Nanobody edits against a DUF5615 protein

The starting design is a nanobody modelled against a DUF5615 domain-containing protein from Hyphomicrobiales. Every structure and binding effect described here is computed rather than measured.

Target sequence: MNFLLDAGVPISVGRTLQEHNHSVIFYPEVLPEKATDLHVCETALRNDAILVAIDGDMRRIANRFGNNPRFDKLSLLHFGCNEALAAKRLTQAMALIEAEWAFKLEKASRRLWFEVTGQYFKTVR

Starting nanobody: QLQLVESGGGLVQAGGSMRLSCAASRNIDGYLVGWHRQAPGKQRELVAKIWFELTLYADSVKGRFTISRDNTKNTVYLQMNSLKVEDTAVYYCAAKRGSISDDYWGQGTQVTVSS

Numbering is sequential along each chain, not by an antibody scheme, and residues belong to the nanobody unless marked as the target's. In CDR1, G30 makes a backbone hydrogen bond to target S23, and L32 rests on target I25, E29 and V30. In CDR2, W51 lies against target L4, I25 and V30. In CDR3, K96 forms a salt bridge with target E29, S99 pairs backbones with target strand residue V24, and I100 leans on the target helix carrying G14, R15 and Q18. This design begins as the current lead, and each round edits whichever design holds that place.

How does the L32->P variant bind compared with the current lead? Far more weakly, by prediction. With proline in place of the leucine covering target I25, E29 and V30, no reliable pose emerges. Proline has less reach and restricts the backbone, and either could matter.

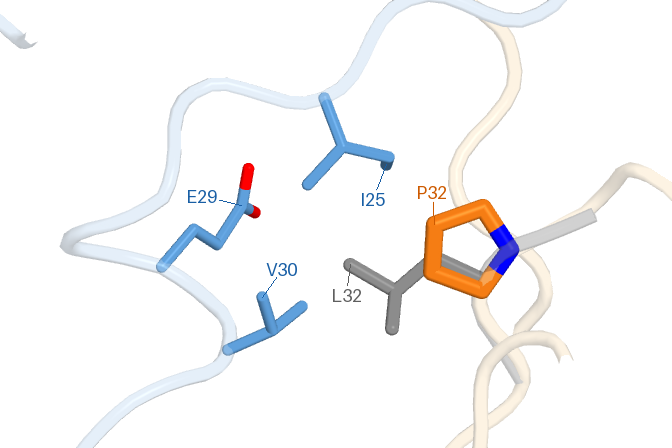
L32->P overlaid on the earlier pose, with the old side chain gray, the new one orange and target I25, E29 and V30 blue. These views use one predicted model apiece and draw its polar contacts as dashes; the description keeps to bonds found in a majority of the models.

Does E53->L strengthen, weaken or preserve binding? It roughly preserves it, by this estimate, and the current lead stays. Both residues at this CDR2 position bond to target N47 through the backbone, which may be why the charge is dispensable.

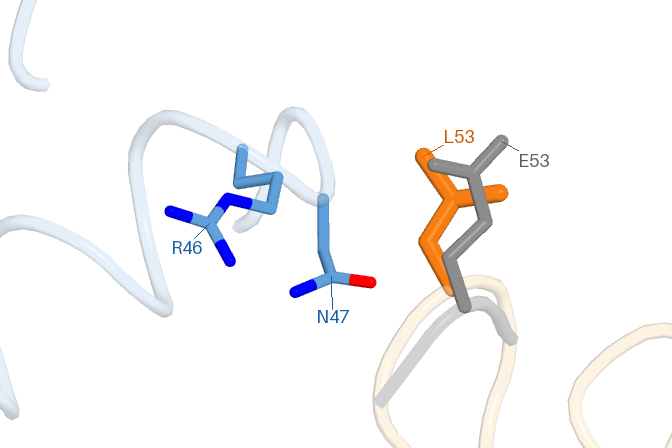
E53->L beside target R46 and N47.

Is affinity gained or lost with L32->N and L56->F? A large loss is predicted. The leucines touch target I25, E29 and V30 from CDR1 and target P32 from CDR2, and the variant has no dependable placement. Polar asparagine may suit the greasy patch poorly, but the bulkier phenylalanine could also be responsible.

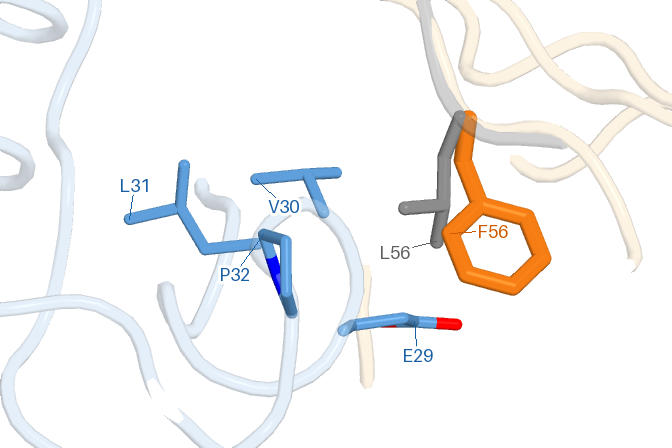
L56->F overlaid on the earlier pose, near target E29, V30, L31 and P32.

How does binding compare after K49->R and S101->R? It is computed to be weaker. In CDR2, position 49 trades a hydrogen bond to the backbone of target E29 for a salt bridge. In CDR3, position 101 trades its hydrogen bond to target Q18 for simple packing. That lost bond or the added bulk may outweigh the charge pairing.

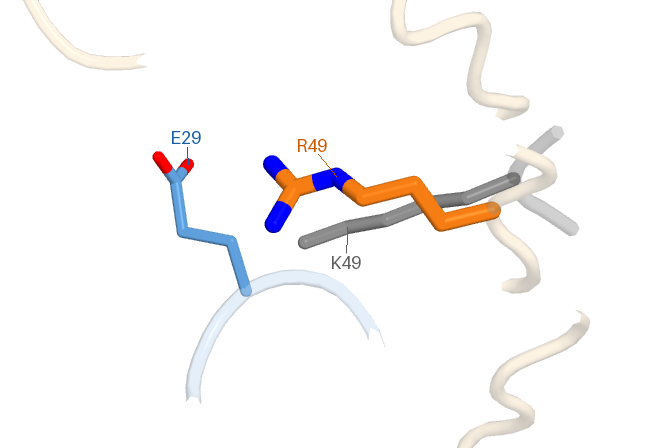
K49->R beside target E29.

What is the estimate for G98->S? Predicted binding strengthens greatly, and this becomes the current lead. The CDR3 glycine only grazes target Q18, V24 and I25, whereas serine rests against target Q18 and hydrogen bonds to it. R97 also gains contacts with target H22 and S23, and E53 a hydrogen bond to target N47. The small hydroxyl side chain plausibly steadies the loop.

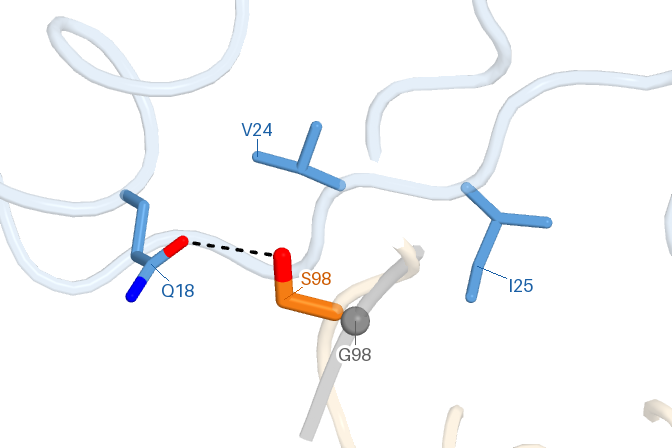
G98->S with target Q18, V24 and I25.

Do L32->A and K96->G raise or lower affinity? They lower predicted affinity sharply, leaving no trustworthy pose. Alanine removes most of the side chain that meets target E29 and V30, and glycine removes the charge paired with target E29. Their shares cannot be separated.

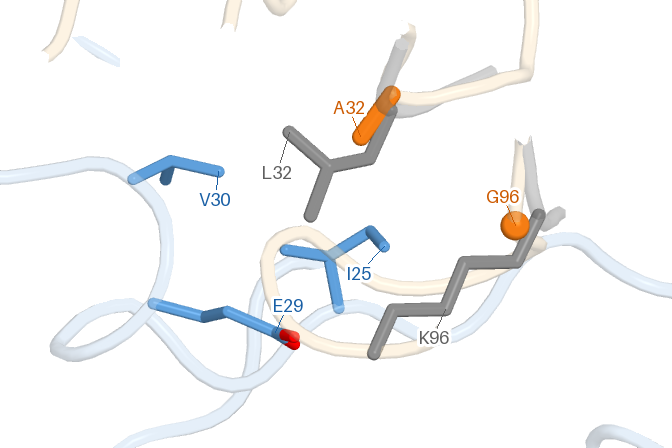
L32->A and K96->G overlaid on the earlier pose, near target I25, E29 and V30.

How does the G30->L variant bind? Much more weakly than the current lead, as modelled. Glycine now only brushes target N2 and S23, while leucine lies against target S23 and makes a backbone hydrogen bond to it. L54 loses touch with target L31, but these contacts do not explain so large a drop.

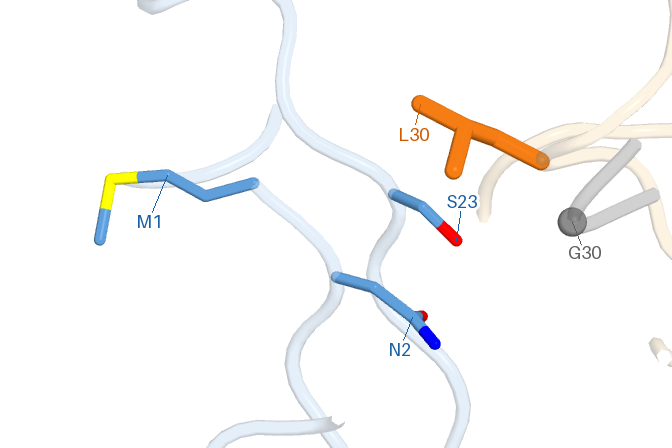
G30->L near target M1, N2 and S23.

Do G30->N and F52->L strengthen, weaken or preserve binding? They strengthen it, by this estimate, and both enter the current lead. Asparagine meets target S23 much as leucine does, and L52 in CDR2 keeps phenylalanine's contacts with target N2 and N47. Elsewhere, L32 regains target I25 and W51 bonds to target S23, while contacts including L54 with target L31 disappear. Neither edit can take sole credit.

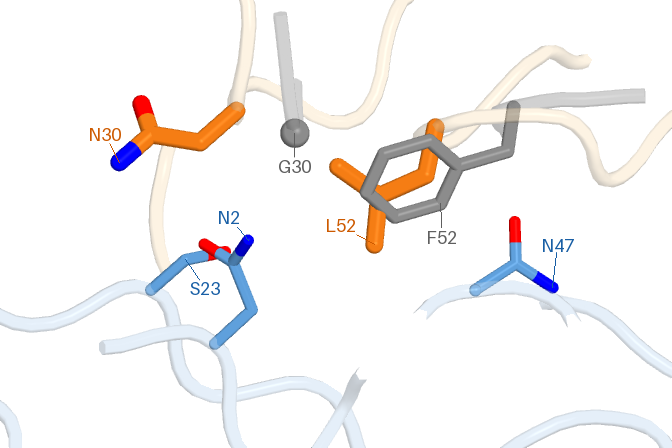
G30->N and F52->L with target N2, S23 and N47.

Does L54->T gain or lose affinity? It gains predicted affinity and is carried forward. The CDR2 leucine touches target V30 and T43. Threonine gives up the first, keeps the second and adds a hydrogen bond to target N47, so a small polar residue seems better matched to this part of the helix.

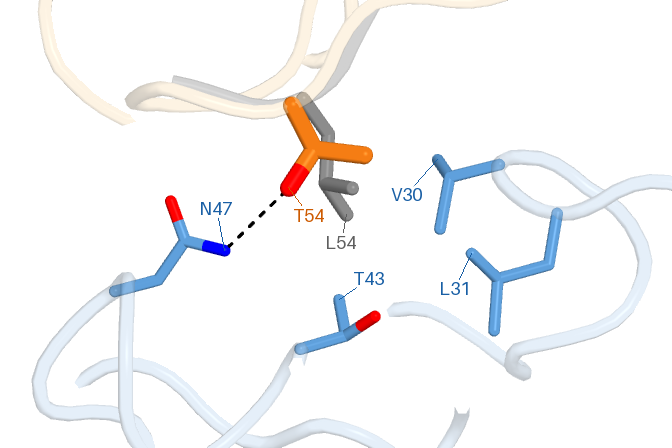
L54->T among target V30, L31, T43 and N47.

How does R97->L compare with the current lead? Modelled binding is about the same, and the edit is not kept. Leucine loses arginine's contacts with target N21 but retains the packing against target H22 and S23 and the backbone bonds to target S23 and V24. These appear to matter more than charge at this CDR3 position.

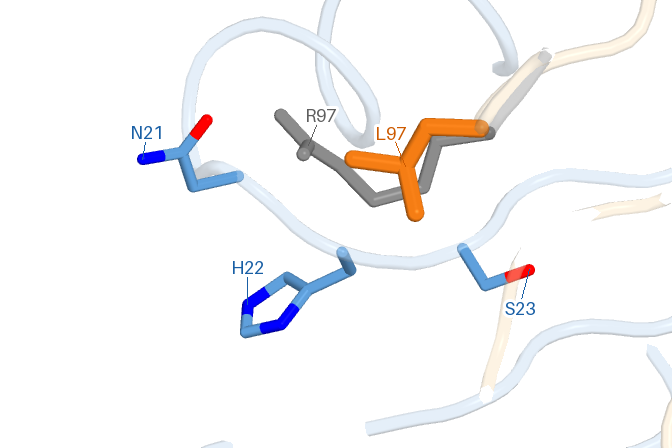
R97->L along target N21, H22 and S23.

What is the expected effect of L52->T? Binding weakens greatly, by this estimate. Leucine spans target N2 and N47, while threonine reaches only the latter, adding a hydrogen bond there. W51 also shifts its contact from target F3 to target N47. The new bond apparently cannot replace leucine's nonpolar coverage.

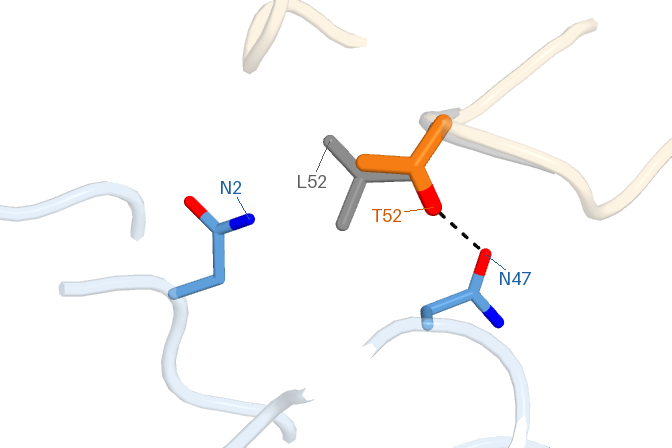
L52->T beside target N2 and N47.

Is affinity gained or lost with W51->Y and S98->N? Much is lost in the prediction, and no convincing pose remains. Tryptophan covers target F3, L4, I25 and V30 and bonds to target S23, while serine bonds to target Q18. A smaller ring may underfill the patch, or a longer amide may crowd the loop.

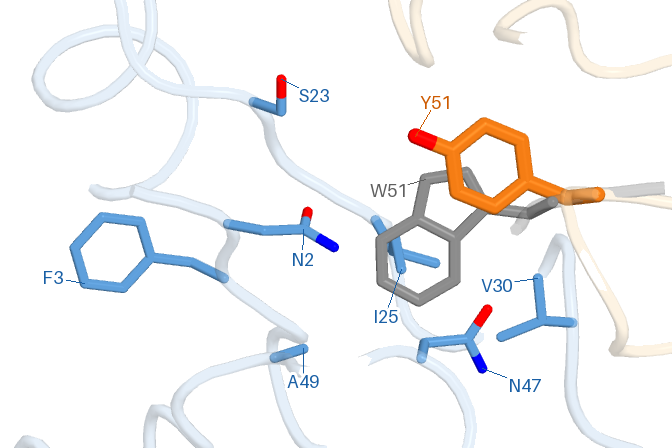
W51->Y overlaid on the earlier pose, with target residues including F3, S23, I25 and V30.

How does the variant with L56->E and R97->T bind? Far more weakly, by computation. Glutamate keeps target P32 but lets go of target V30 and L31, nonpolar residues that a charge probably suits poorly. Threonine merely skims target S23 and V24, without arginine's backbone bonds, and K49 loses a salt bridge to target E29. Either edit could drive the decline.

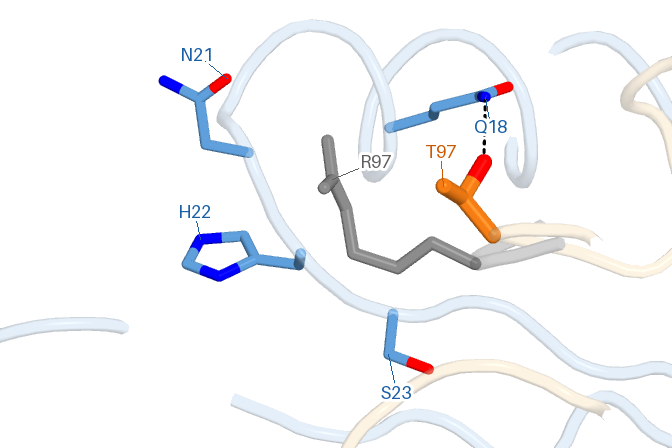
R97->T near target Q18, N21, H22 and S23.

Does L52->Y strengthen, weaken or preserve binding? It weakens predicted binding severely. Tyrosine keeps both of leucine's partners and adds a hydrogen bond to target N2. However, W51 loses target F3 and its bond to target S23, and R97 loses target H22. As with threonine, accommodating a hydroxyl here may unsettle the neighbouring tryptophan.

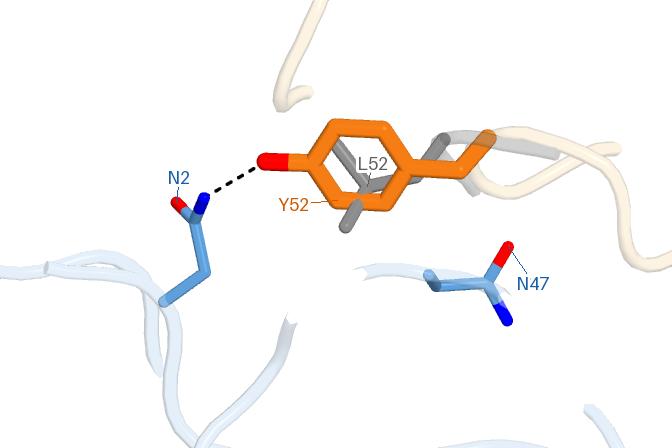
L52->Y beside target N2 and N47.

Does affinity rise or fall with S99->N? Computed affinity falls steeply. Asparagine retains the bonds to the backbone of target V24 and F26 and packs more broadly, but lacks serine's hydrogen bond to target E29. Serine's short hydroxyl seems well placed to link that acid to the target strand.

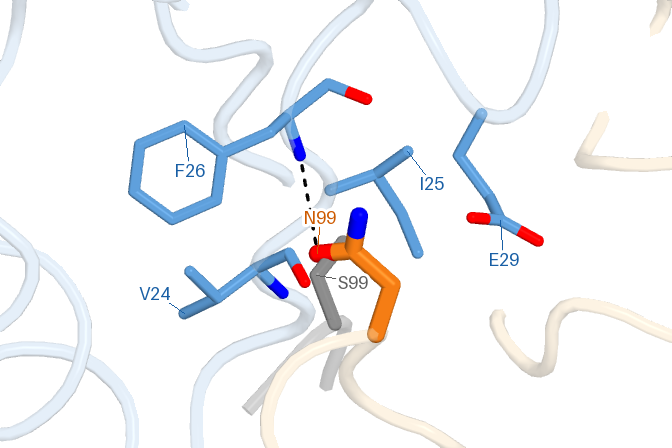
S99->N with target V24, I25, F26 and E29.

How does S98->E compare with the current lead? It is predicted to bind far more weakly. Serine's hold on target Q18 disappears, and glutamate ends up near target E29, where the like charges probably repel. W51 also loses contact with target F3.

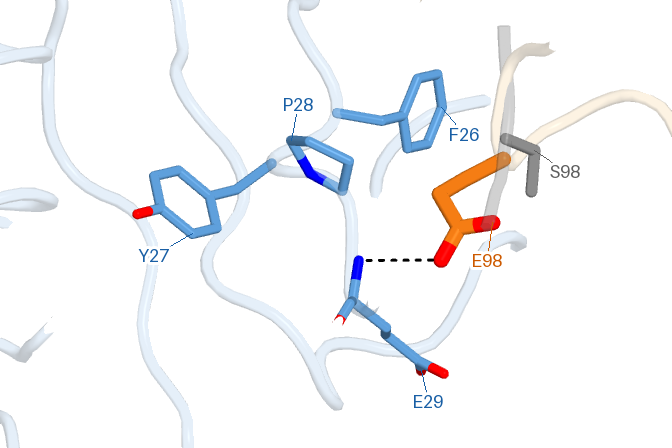
S98->E with the earlier binder overlaid on the new pose, near target F26, Y27, P28 and E29.

What is the estimate for W51->M with I100->H? Modelled binding weakens greatly, with no reliable placement. Flexible methionine replaces the broad ring on the target's hydrophobic patch, and the more polar histidine replaces the isoleucine lying on target I11, G14, R15 and F26. Either could undermine the packing.

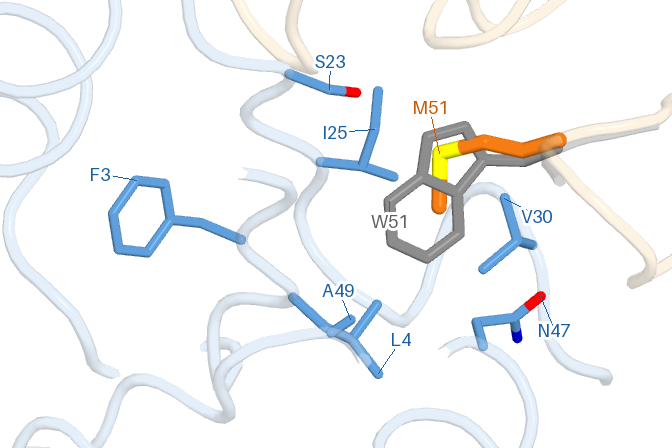
W51->M overlaid on the earlier pose, with target residues including F3, L4, I25 and V30.

Do W51->F and I100->F gain or lose affinity? They lose predicted affinity. F100 keeps isoleucine's partners and adds target L5 and V24, but F51 holds only target I25 and V30. The K49 salt bridge to target E29 and the S98 bond to target Q18 also vanish. The losses seem to outweigh the extra packing, though the effect of F100 alone is unknown.

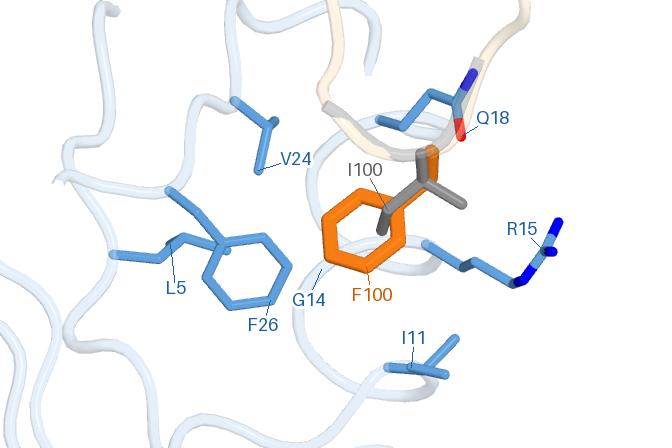
I100->F with target residues including L5, I11, R15, V24 and F26.

The best design in the series carries G30->N, F52->L, L54->T and G98->S. It is predicted to bind far better than the start, with a confidently modelled interface.

Final nanobody: QLQLVESGGGLVQAGGSMRLSCAASRNIDNYLVGWHRQAPGKQRELVAKIWLETTLYADSVKGRFTISRDNTKNTVYLQMNSLKVEDTAVYYCAAKRSSISDDYWGQGTQVTVSS

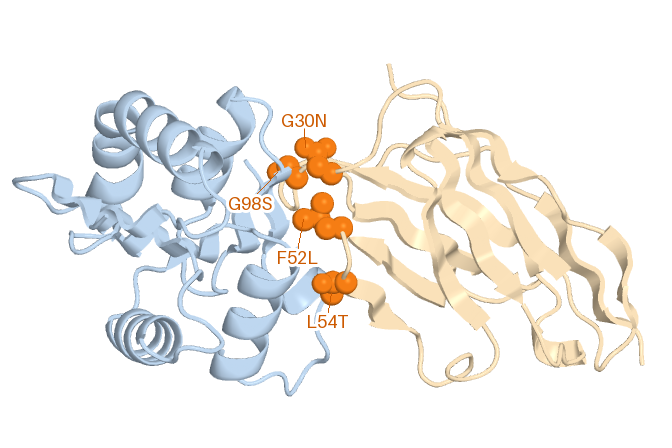
The final complex, with the target pale blue, the binder pale orange and side chains that differ from the start as orange spheres.

What does this target want from a binder? The predictions favor hydrophobic cover around target I25 and V30, supplied by L32, W51 and L56, with tryptophan also reaching target F3, L4 and S23. They favor lysines at 49 and 96 beside target E29 and nonpolar packing at 100, although most of these positions are tested only in paired edits. Single edits support small hydroxyl side chains at 54, 98 and 99, bonding to target N47, Q18 and E29 respectively. N30 and L52 are favored together, while 53 and 97 tolerate leucine with their backbone bonds intact.

The predictions argue against proline at 32, leucine at 30, threonine or tyrosine at 52, glutamate at 98 and asparagine at 99. Every variant that replaces L32 or W51 also fares worse, and an added contact is no assurance of better predicted binding.